Substitutions in a minibinder against macrophage migration inhibitory factor

The target is macrophage migration inhibitory factor (MIF) from Eubacteriales.

Target sequence: MPYICVNLTKKLSDQQKDAIKSGLGEKISLIPGKSEKALMVDFSEGHTMYFAGEKRDLAFVDVRCYKTAEFENKKAFTEAVFELMEKETGLTADDVYLSWGEYDTWGTKGSMK

Starting design, a 71-residue minibinder: GESDEALEERLERLRRRFVRVLVREYKGGSEAFVRRYVRIFRIADKAEKVRELERLVEDLRRAAAAERAAQ

In silico complex, binder last:
Amino acid sequence: MPYICVNLTKKLSDQQKDAIKSGLGEKISLIPGKSEKALMVDFSEGHTMYFAGEKRDLAFVDVRCYKTAEFENKKAFTEAVFELMEKETGLTADDVYLSWGEYDTWGTKGSMK
Amino acid sequence: GESDEALEERLERLRRRFVRVLVREYKGGSEAFVRRYVRIFRIADKAEKVRELERLVEDLRRAAAAERAAQ
């Protein structure tokens, strides 16, 4: 049960958002037990962002998952997200951070796991 | 044989290559390739894992090339 928010300075076309959503959906299966069926994707665009004191076109990909996953699988997915971001937005690996939040509990279907 | 560190370096390079081709070059459905990658990750013997990952990368590159030739 993952939630992913793509936070960035650029405003994306609907086509770009659909492409990123589809790529995330296809690649989340690199994490055993995760699939697009339980994936929520969110876009938060038009931000003002600074890195190393400089205003730049940047992105922060906030990955939140129920329970832990193997580091090597997370690494593969993370690399896929970097490639996908560059492909669809032009932002390179130097312009993007990604973090993993892993949670012991998750509210879903009107209750909690 | 090859040292544990050398095998790990090869795995790193192969993983990066797999991911790059899968996202940037291959336009087909990725489910089968992703499932193979996950299965390979579970292989305990690093030398075997490297061989299987090399084969996976090769198969993916061929699939991507076949798509381009069909355009």

The structures and every change in binding described here are predicted by computer, and none is measured.

The first mutant changes E to Q at position 12 and R to V at position 15, and the modelled interaction gets much weaker than that of the starting design. On the binder's first helix, E12 forms a salt bridge with target K75, while R15 bridges target E72 and E79 and lies against K75 and A76. Glutamine removes one charge, and valine removes the other along with most of the side chain's reach. The mutant has no reliable placement on the target. Losing those charge pairs is a likely cause, though the two substitutions cannot be judged separately.

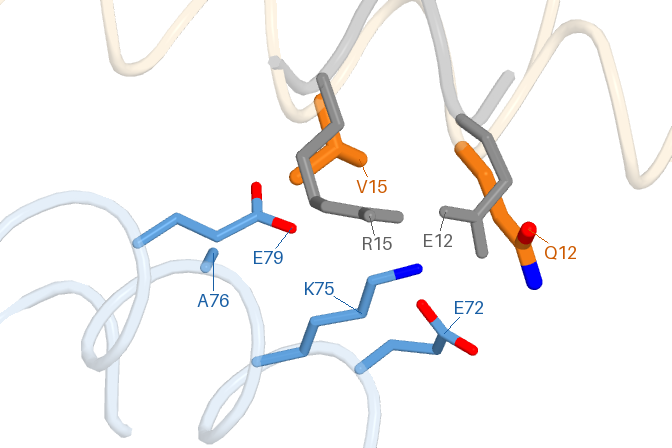
R to V at position 15 and E to Q at position 12 beside target E72, K75, A76 and E79, with old side chains in gray, new ones in orange and target residues in blue. In every panel, a dashed line is a polar contact in that particular model; the text goes by what most predictions agree on, which may be fewer bonds.

Changing R to K at binder position 20 leaves the modelled interaction about the same. Arginine rests against target E83 and forms a salt bridge with it, whereas lysine keeps the contact without the bridge. That bridge appears dispensable, perhaps because binder R24 also pairs with E83. The starting design remains the running best.

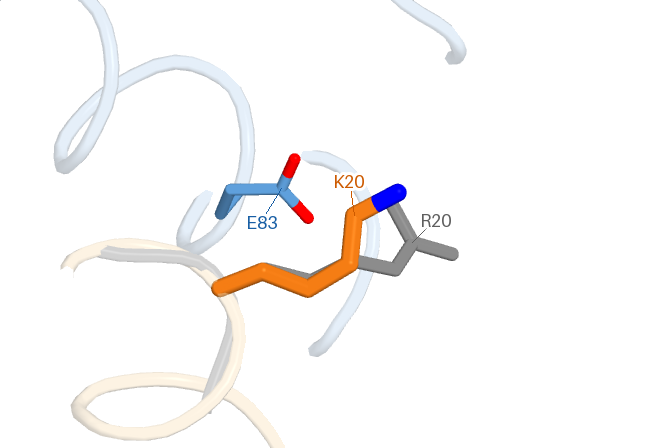
R to K at position 20, with target E83.

With V to I at position 34 and F to M at position 41, both on the binder's second helix, the modelled interaction gets stronger. V34 touches target S29 and L30, and the larger isoleucine keeps those contacts while also reaching target K27. F41 lies against target E70, E72 and N73, but methionine only grazes N73. The gain could come from fuller nonpolar packing at 34, from taking a bulky ring off a polar patch, or from both. This mutant becomes the running best, and both substitutions carry forward.

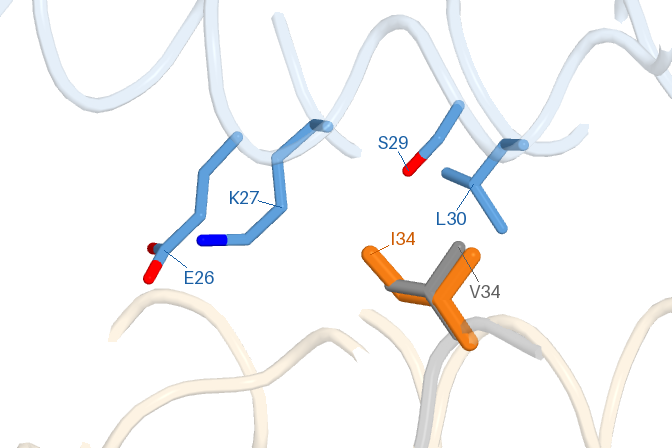
V to I at position 34, with target E26, K27, S29 and L30.

A change of E to D at position 12 strengthens the modelled interaction. In the running best, binder E12 makes only marginal contact with target K75. Aspartate keeps the negative charge on a shorter side chain, and its only notable neighbour is the similarly charged target E79. These contacts do not explain the gain. D12 is carried forward in the new running best.

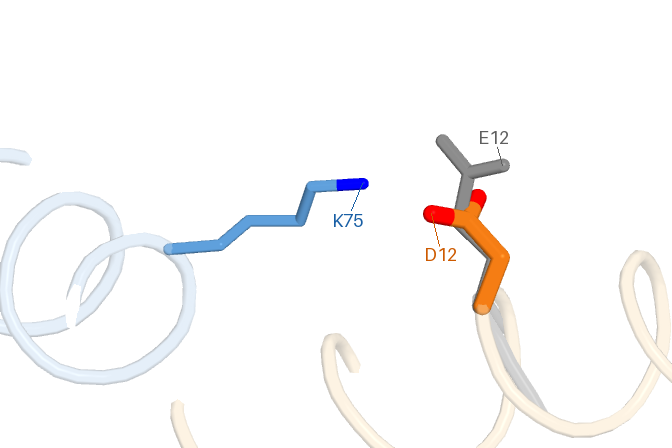
E to D at position 12, with target K75.

The modelled interaction gets weaker with V to I at position 23. This first-helix valine sits against target A80, E83 and L84, with a backbone hydrogen bond to K87. Isoleucine keeps all of that and also touches target K27, but binder V19 loses its contact with target A76, and binder S30 comes against target E26. The site may already be well filled by valine, so that an extra carbon nudges the helix out of its seat.

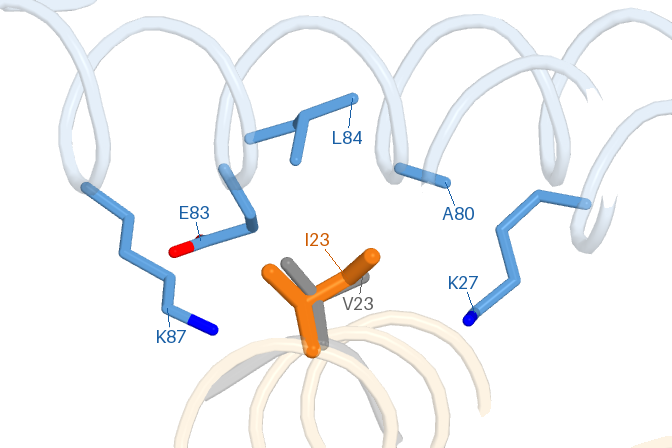
V to I at position 23, with target K27, A80, E83, L84 and K87.

R to K at position 15 makes the modelled interaction much weaker. The binder's arginine bridges target E72 and E79 and lies along K75, A76 and E79. Lysine has the same charge yet holds no lasting contact with the target, and binder V23 also loses target L84. Positive charge alone is evidently insufficient. Arginine's longer reach and broad guanidinium group, which can donate hydrogen bonds in several directions, probably let it serve both glutamates at once.

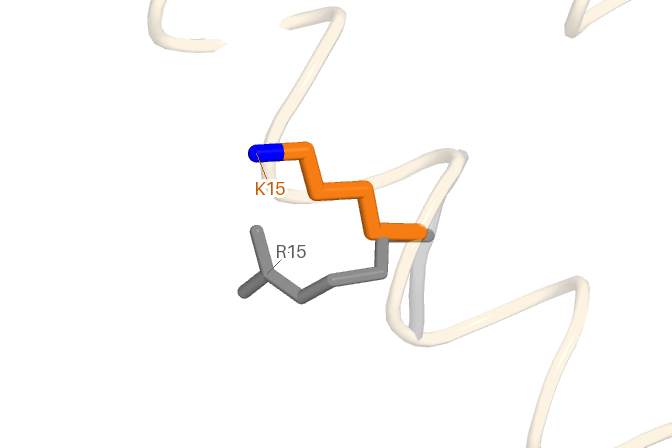
R to K at position 15, with the old binder laid onto the new pose and no target residue near enough to be drawn.

Combining R to E at position 15 with E to K at position 31 weakens the modelled interaction. Binder E15 gives up the bridges to target E72 and E79, pairs with target K75 instead and still touches A76, but it puts a negative charge near E79. Position 31, on the second helix, has no stable target contact with either side chain, although neighbouring S30 gains hydrogen bonds to target E26. The loss is smaller than with lysine at 15, possibly because these new contacts partly compensate.

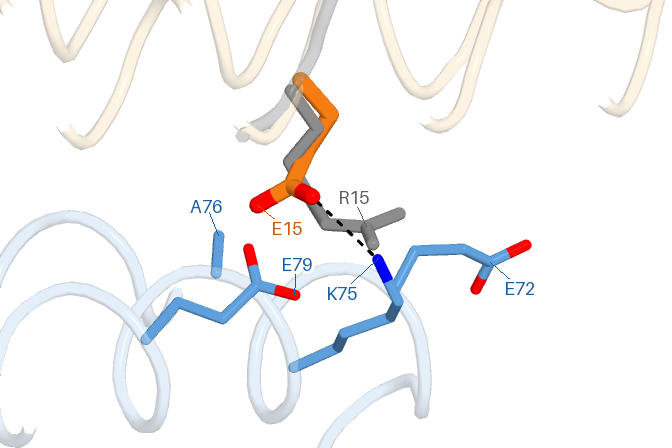
R to E at position 15, with target E72, K75, A76 and E79.

For R to E at position 16 together with E to D at position 31, the modelled interaction is much weaker. Binder R16 only brushes target E79, and glutamate there makes no lasting contact. The binder adopts a different pose, in which D31 forms salt bridges with target K27 and K87 and sits near the like charge of E83. Those new bridges belong to a rearranged complex and do not signal a better fit. An acid at 16 may be repelled by the surface around E79, but its effect is not isolated.

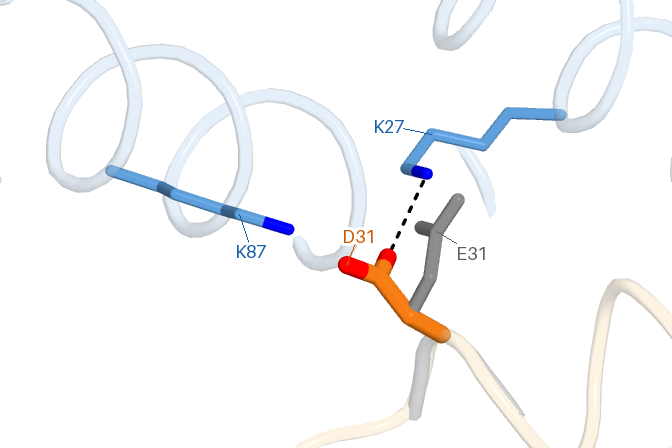
E to D at position 31, with target K27 and K87 and the old binder laid onto the new pose.

E to Q at position 8 and Y to F at position 37 together make the modelled interaction stronger. Binder E8 has no stable target contact in the running best, and in the starting design it lies near the like charge of target E72. Neutral glutamine forms a hydrogen bond with that glutamate. On the second helix, F37 keeps tyrosine's contacts with target L30 and A76 while shedding the hydroxyl, which may suit these nonpolar partners. Binder S30 also gains a hydrogen bond to target E26, and D12 now lies near E72 instead of E79. Either substitution could be responsible, and both carry forward in the new running best.

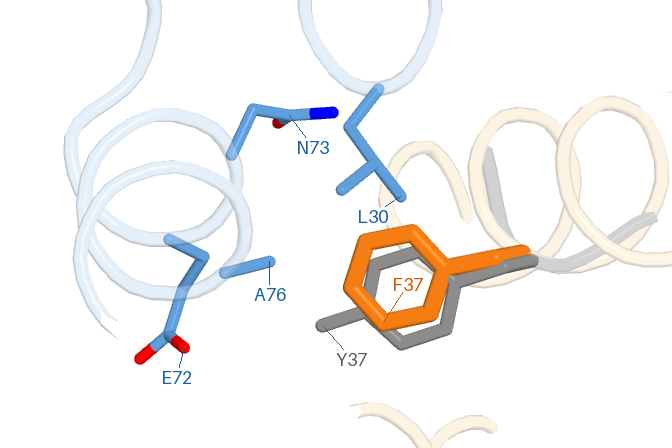
Y to F at position 37, with target L30, E72, N73 and A76.

Going from F to L at position 37 gives a weaker modelled interaction. Leucine is still hydrophobic, but it only skims target L30 and A76, where the ring sits firmly. Target E72 also loses its hydrogen bond with binder Q8 and its salt bridge with R15, pairing with binder K49 instead. The ring seems to supply bulk that fills this spot and keeps the nearby polar contacts aligned.

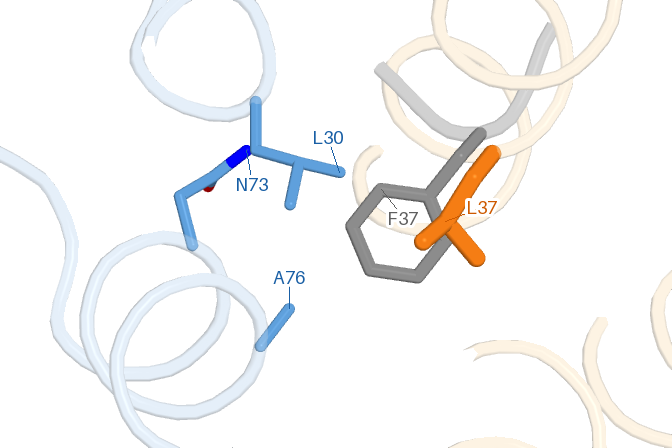
F to L at position 37, with target L30, N73 and A76.

When R becomes Y at position 15, the modelled interaction gets much weaker. Tyrosine touches target E72 and hydrogen-bonds to it, but both salt bridges disappear, as do the contacts with target K75, A76 and E79. Elsewhere, the binder's K27 comes near the like charge of target K87. A large neutral side chain apparently cannot replace arginine, which fits the idea that this position needs charge, reach and shape together.

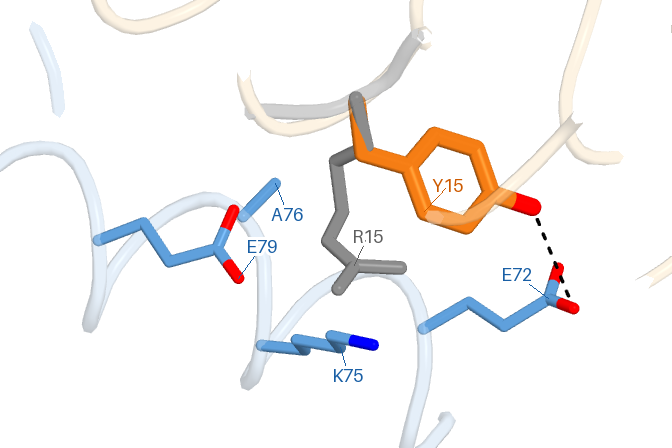
R to Y at position 15, with target E72, K75, A76 and E79.

The modelled interaction is essentially unchanged by L to R at position 11. On the binder's first helix, leucine rests against target E72. Arginine keeps that contact and adds a salt bridge, but binder Q8 loses its hydrogen bond to the same glutamate. One partner for E72 seems simply to replace another, and the running best keeps L11.

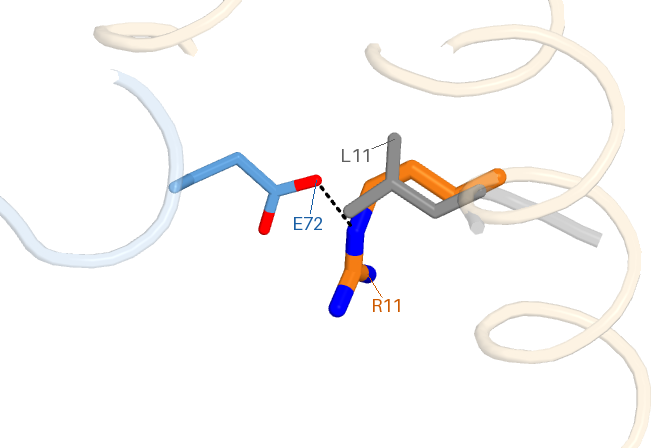
L to R at position 11, with target E72.

Substituting L to W at position 22 weakens the modelled interaction. Binder L22, on the first helix, touches target K27, and tryptophan spreads across E26, K27 and L30. In doing so it appears to displace the binder's second helix, since I34 loses target K27 and L30, and S30 no longer rests against E26. The larger side chain probably takes surface that its neighbours were already using well.

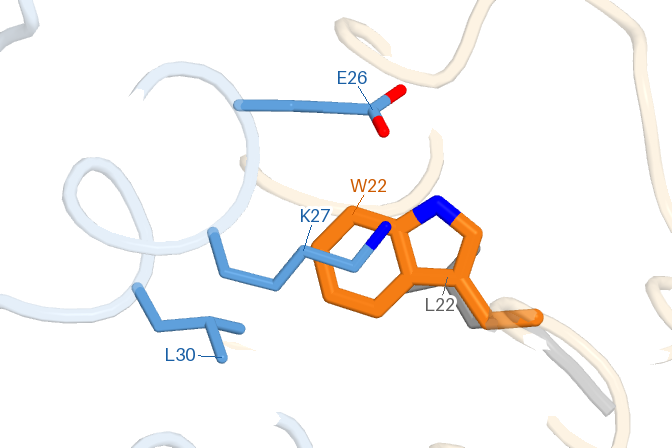
L to W at position 22, with target E26, K27 and L30.

With L to H at position 11 and V to W at position 38, the modelled interaction becomes much weaker. Histidine keeps only slight contact with target E72. Binder V38, on the second helix, sits against target L30 and the loop residue P32, while tryptophan keeps P32, loses L30 and hydrogen-bonds to the backbone of target S29. The first helix suffers too, losing the Q8 hydrogen bond to target E72, the D12 salt bridge to K75 and some of R15's packing against E79. The indole may be too large for the space, though histidine could share the blame.

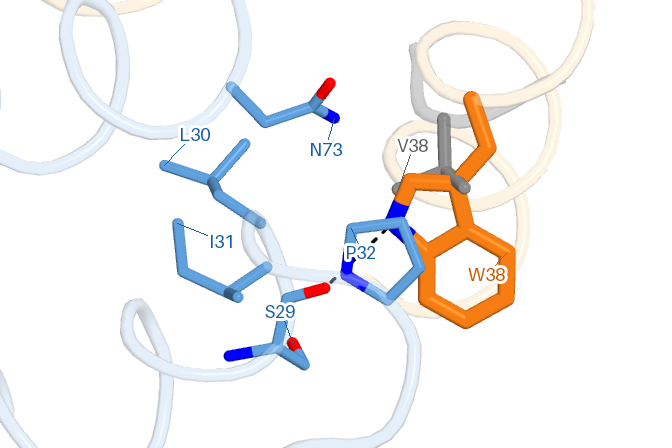
V to W at position 38, with target S29, L30, I31, P32 and N73.

Q to A at position 8, paired with R to K at position 24, leaves the modelled interaction much weaker. Alanine cannot make glutamine's hydrogen bond to target E72. Binder R24, at the far end of the first helix's contact strip, bridges target E83 and E86 and lies against E86 and K87. K24 instead pairs with target E72, at the opposite end of the site, which implies a substantial repositioning. Altering both ends of the strip may leave the helix poorly anchored, and the share of each substitution is unknown.

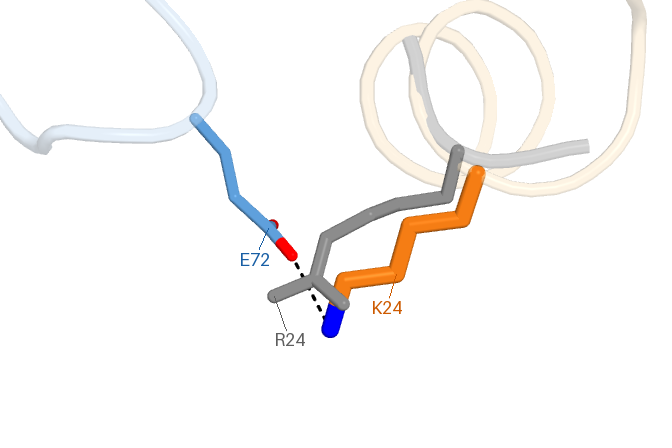
R to K at position 24, with target E72 and the old binder laid onto the new pose.

The modelled interaction gets much weaker with L to V at position 22 and V to A at position 23. Binder V22 still touches target K27, but A23 keeps only E83, losing A80, L84 and the backbone hydrogen bond to K87. Binder M41 also leaves target N73. The lost contacts point toward an underfilled site at 23, although both side chains shrink together. Alongside the isoleucine result, this suggests that valine is close to the preferred size.

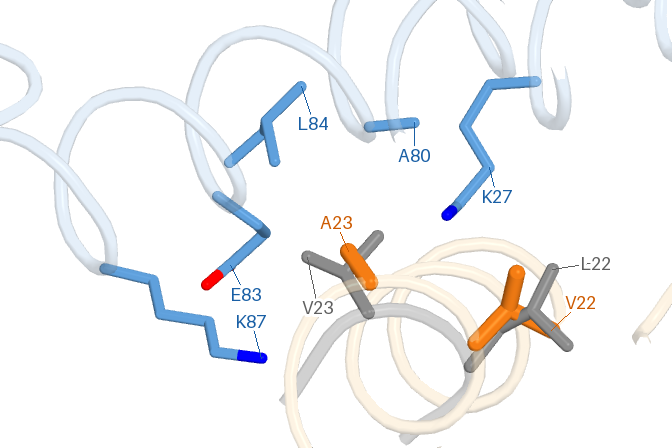
V to A at position 23 and L to V at position 22, with target K27, A80, E83, L84 and K87.

S to G at position 30 makes no appreciable difference to the modelled interaction. The binder's serine, on the second helix, touches target E26 and hydrogen-bonds to it, while glycine has no lasting target contact. This peripheral bond seems to contribute little, perhaps because water can satisfy the same groups. The running best keeps S30.

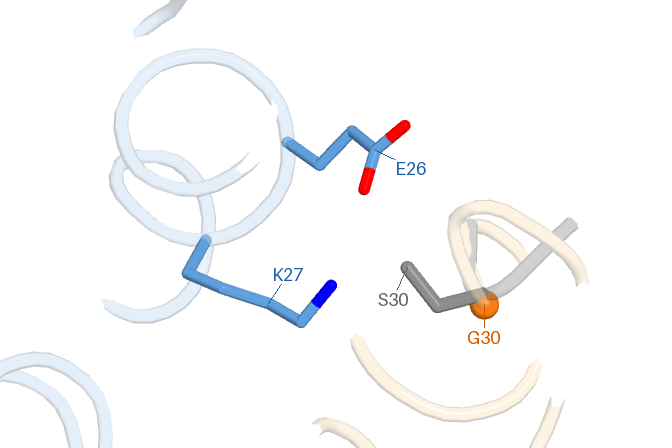
S to G at position 30, with target E26 and K27.

Changing V to W at position 19 and R to G at position 20 makes the modelled interaction much weaker. Binder V19 fits against target A76, E79 and A80, and R20 pairs with target E83. The mutant has no dependable binding pose, so its contacts cannot be read. Tryptophan plausibly crowds the close approach that the target's alanines allow, while glycine removes a side-chain contact and may loosen the helix. Either could account for the result.

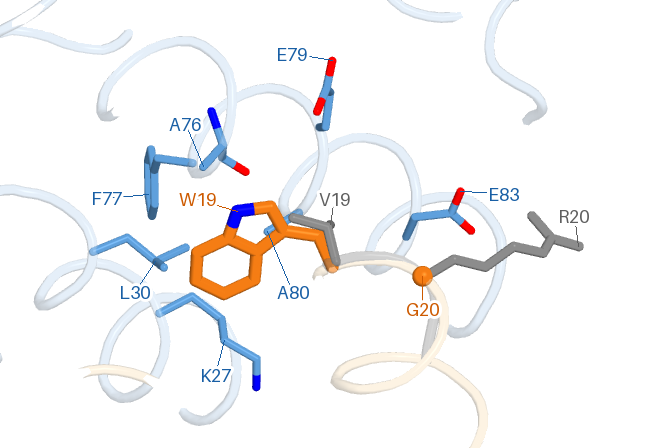
V to W at position 19 and R to G at position 20, with the mutant laid onto the earlier design's pose and target K27, L30, A76, F77, E79, A80 and E83 drawn.

A much weaker modelled interaction follows from D to H at position 12 together with V to N at position 19. In the running best, binder D12 bridges target K75 despite lying near E72, and V19 covers target A76, E79 and A80. No reliable pose emerges for the mutant. Histidine removes the negative partner for K75, and asparagine offers a polar amide to a largely nonpolar patch. Both are plausible costs, and they cannot be separated here.

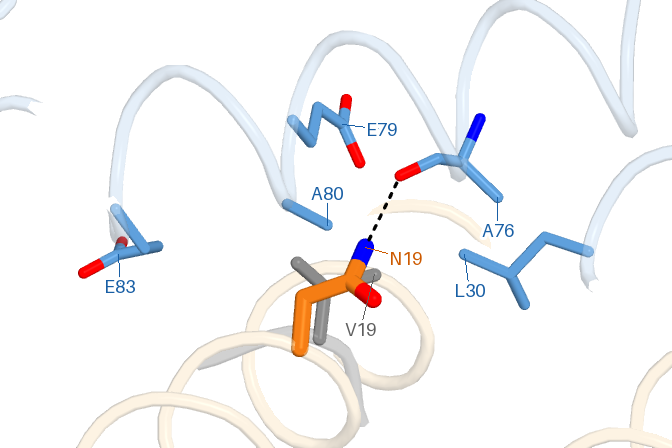
V to N at position 19, with target L30, A76, E79, A80 and E83.

The best design overall carries E to Q at position 8, E to D at position 12, V to I at position 34, Y to F at position 37 and F to M at position 41. Its modelled interaction is much stronger than that of the starting design, and its interface is predicted with confidence.

Final design: GESDEALQERLDRLRRRFVRVLVREYKGGSEAFIRRFVRIMRIADKAEKVRELERLVEDLRRAAAAERAAQ

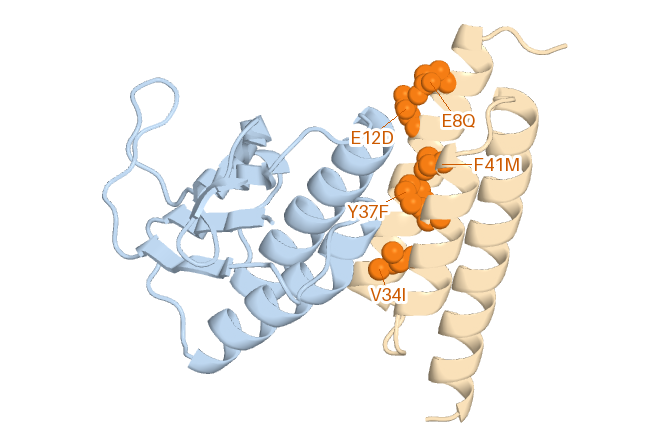
The whole final complex, with the target in pale blue, the binder in pale orange and the side chains that differ from the start as orange spheres.

Against this target, the predictions favor a closely fitted nonpolar centre with charged contacts at either end. The clearest requirement is arginine at binder position 15, spanning target E72 and E79, since every replacement tried gives a weaker modelled interaction. Nearby, they favor aspartate over glutamate at 12, where it ends up paired with target K75, and a neutral glutamine at 8 facing E72. At the other end, binder R24 pairs with target E83 and E86 and is worth keeping, although the evidence for both Q8 and R24 comes from paired substitutions.

In the centre, the predictions favor valines at binder positions 19 and 23 over the target's A76, A80 and L84, leucine at 22 against K27, and I34, F37 and V38 around target L30. The aromatic ring at 37 does better than leucine, while the support for I34 is shared with M41. Binder positions 11, 20 and 30 tolerate the single changes tried. The things to avoid are tryptophan at 19, 22 or 38, a change of size at 23, a polar side chain at 19 and an acid at 16, bearing in mind that several of these appear only in pairs. An added salt bridge or a wider contact does not by itself improve predicted binding, particularly when it displaces a neighbour or shifts the pose.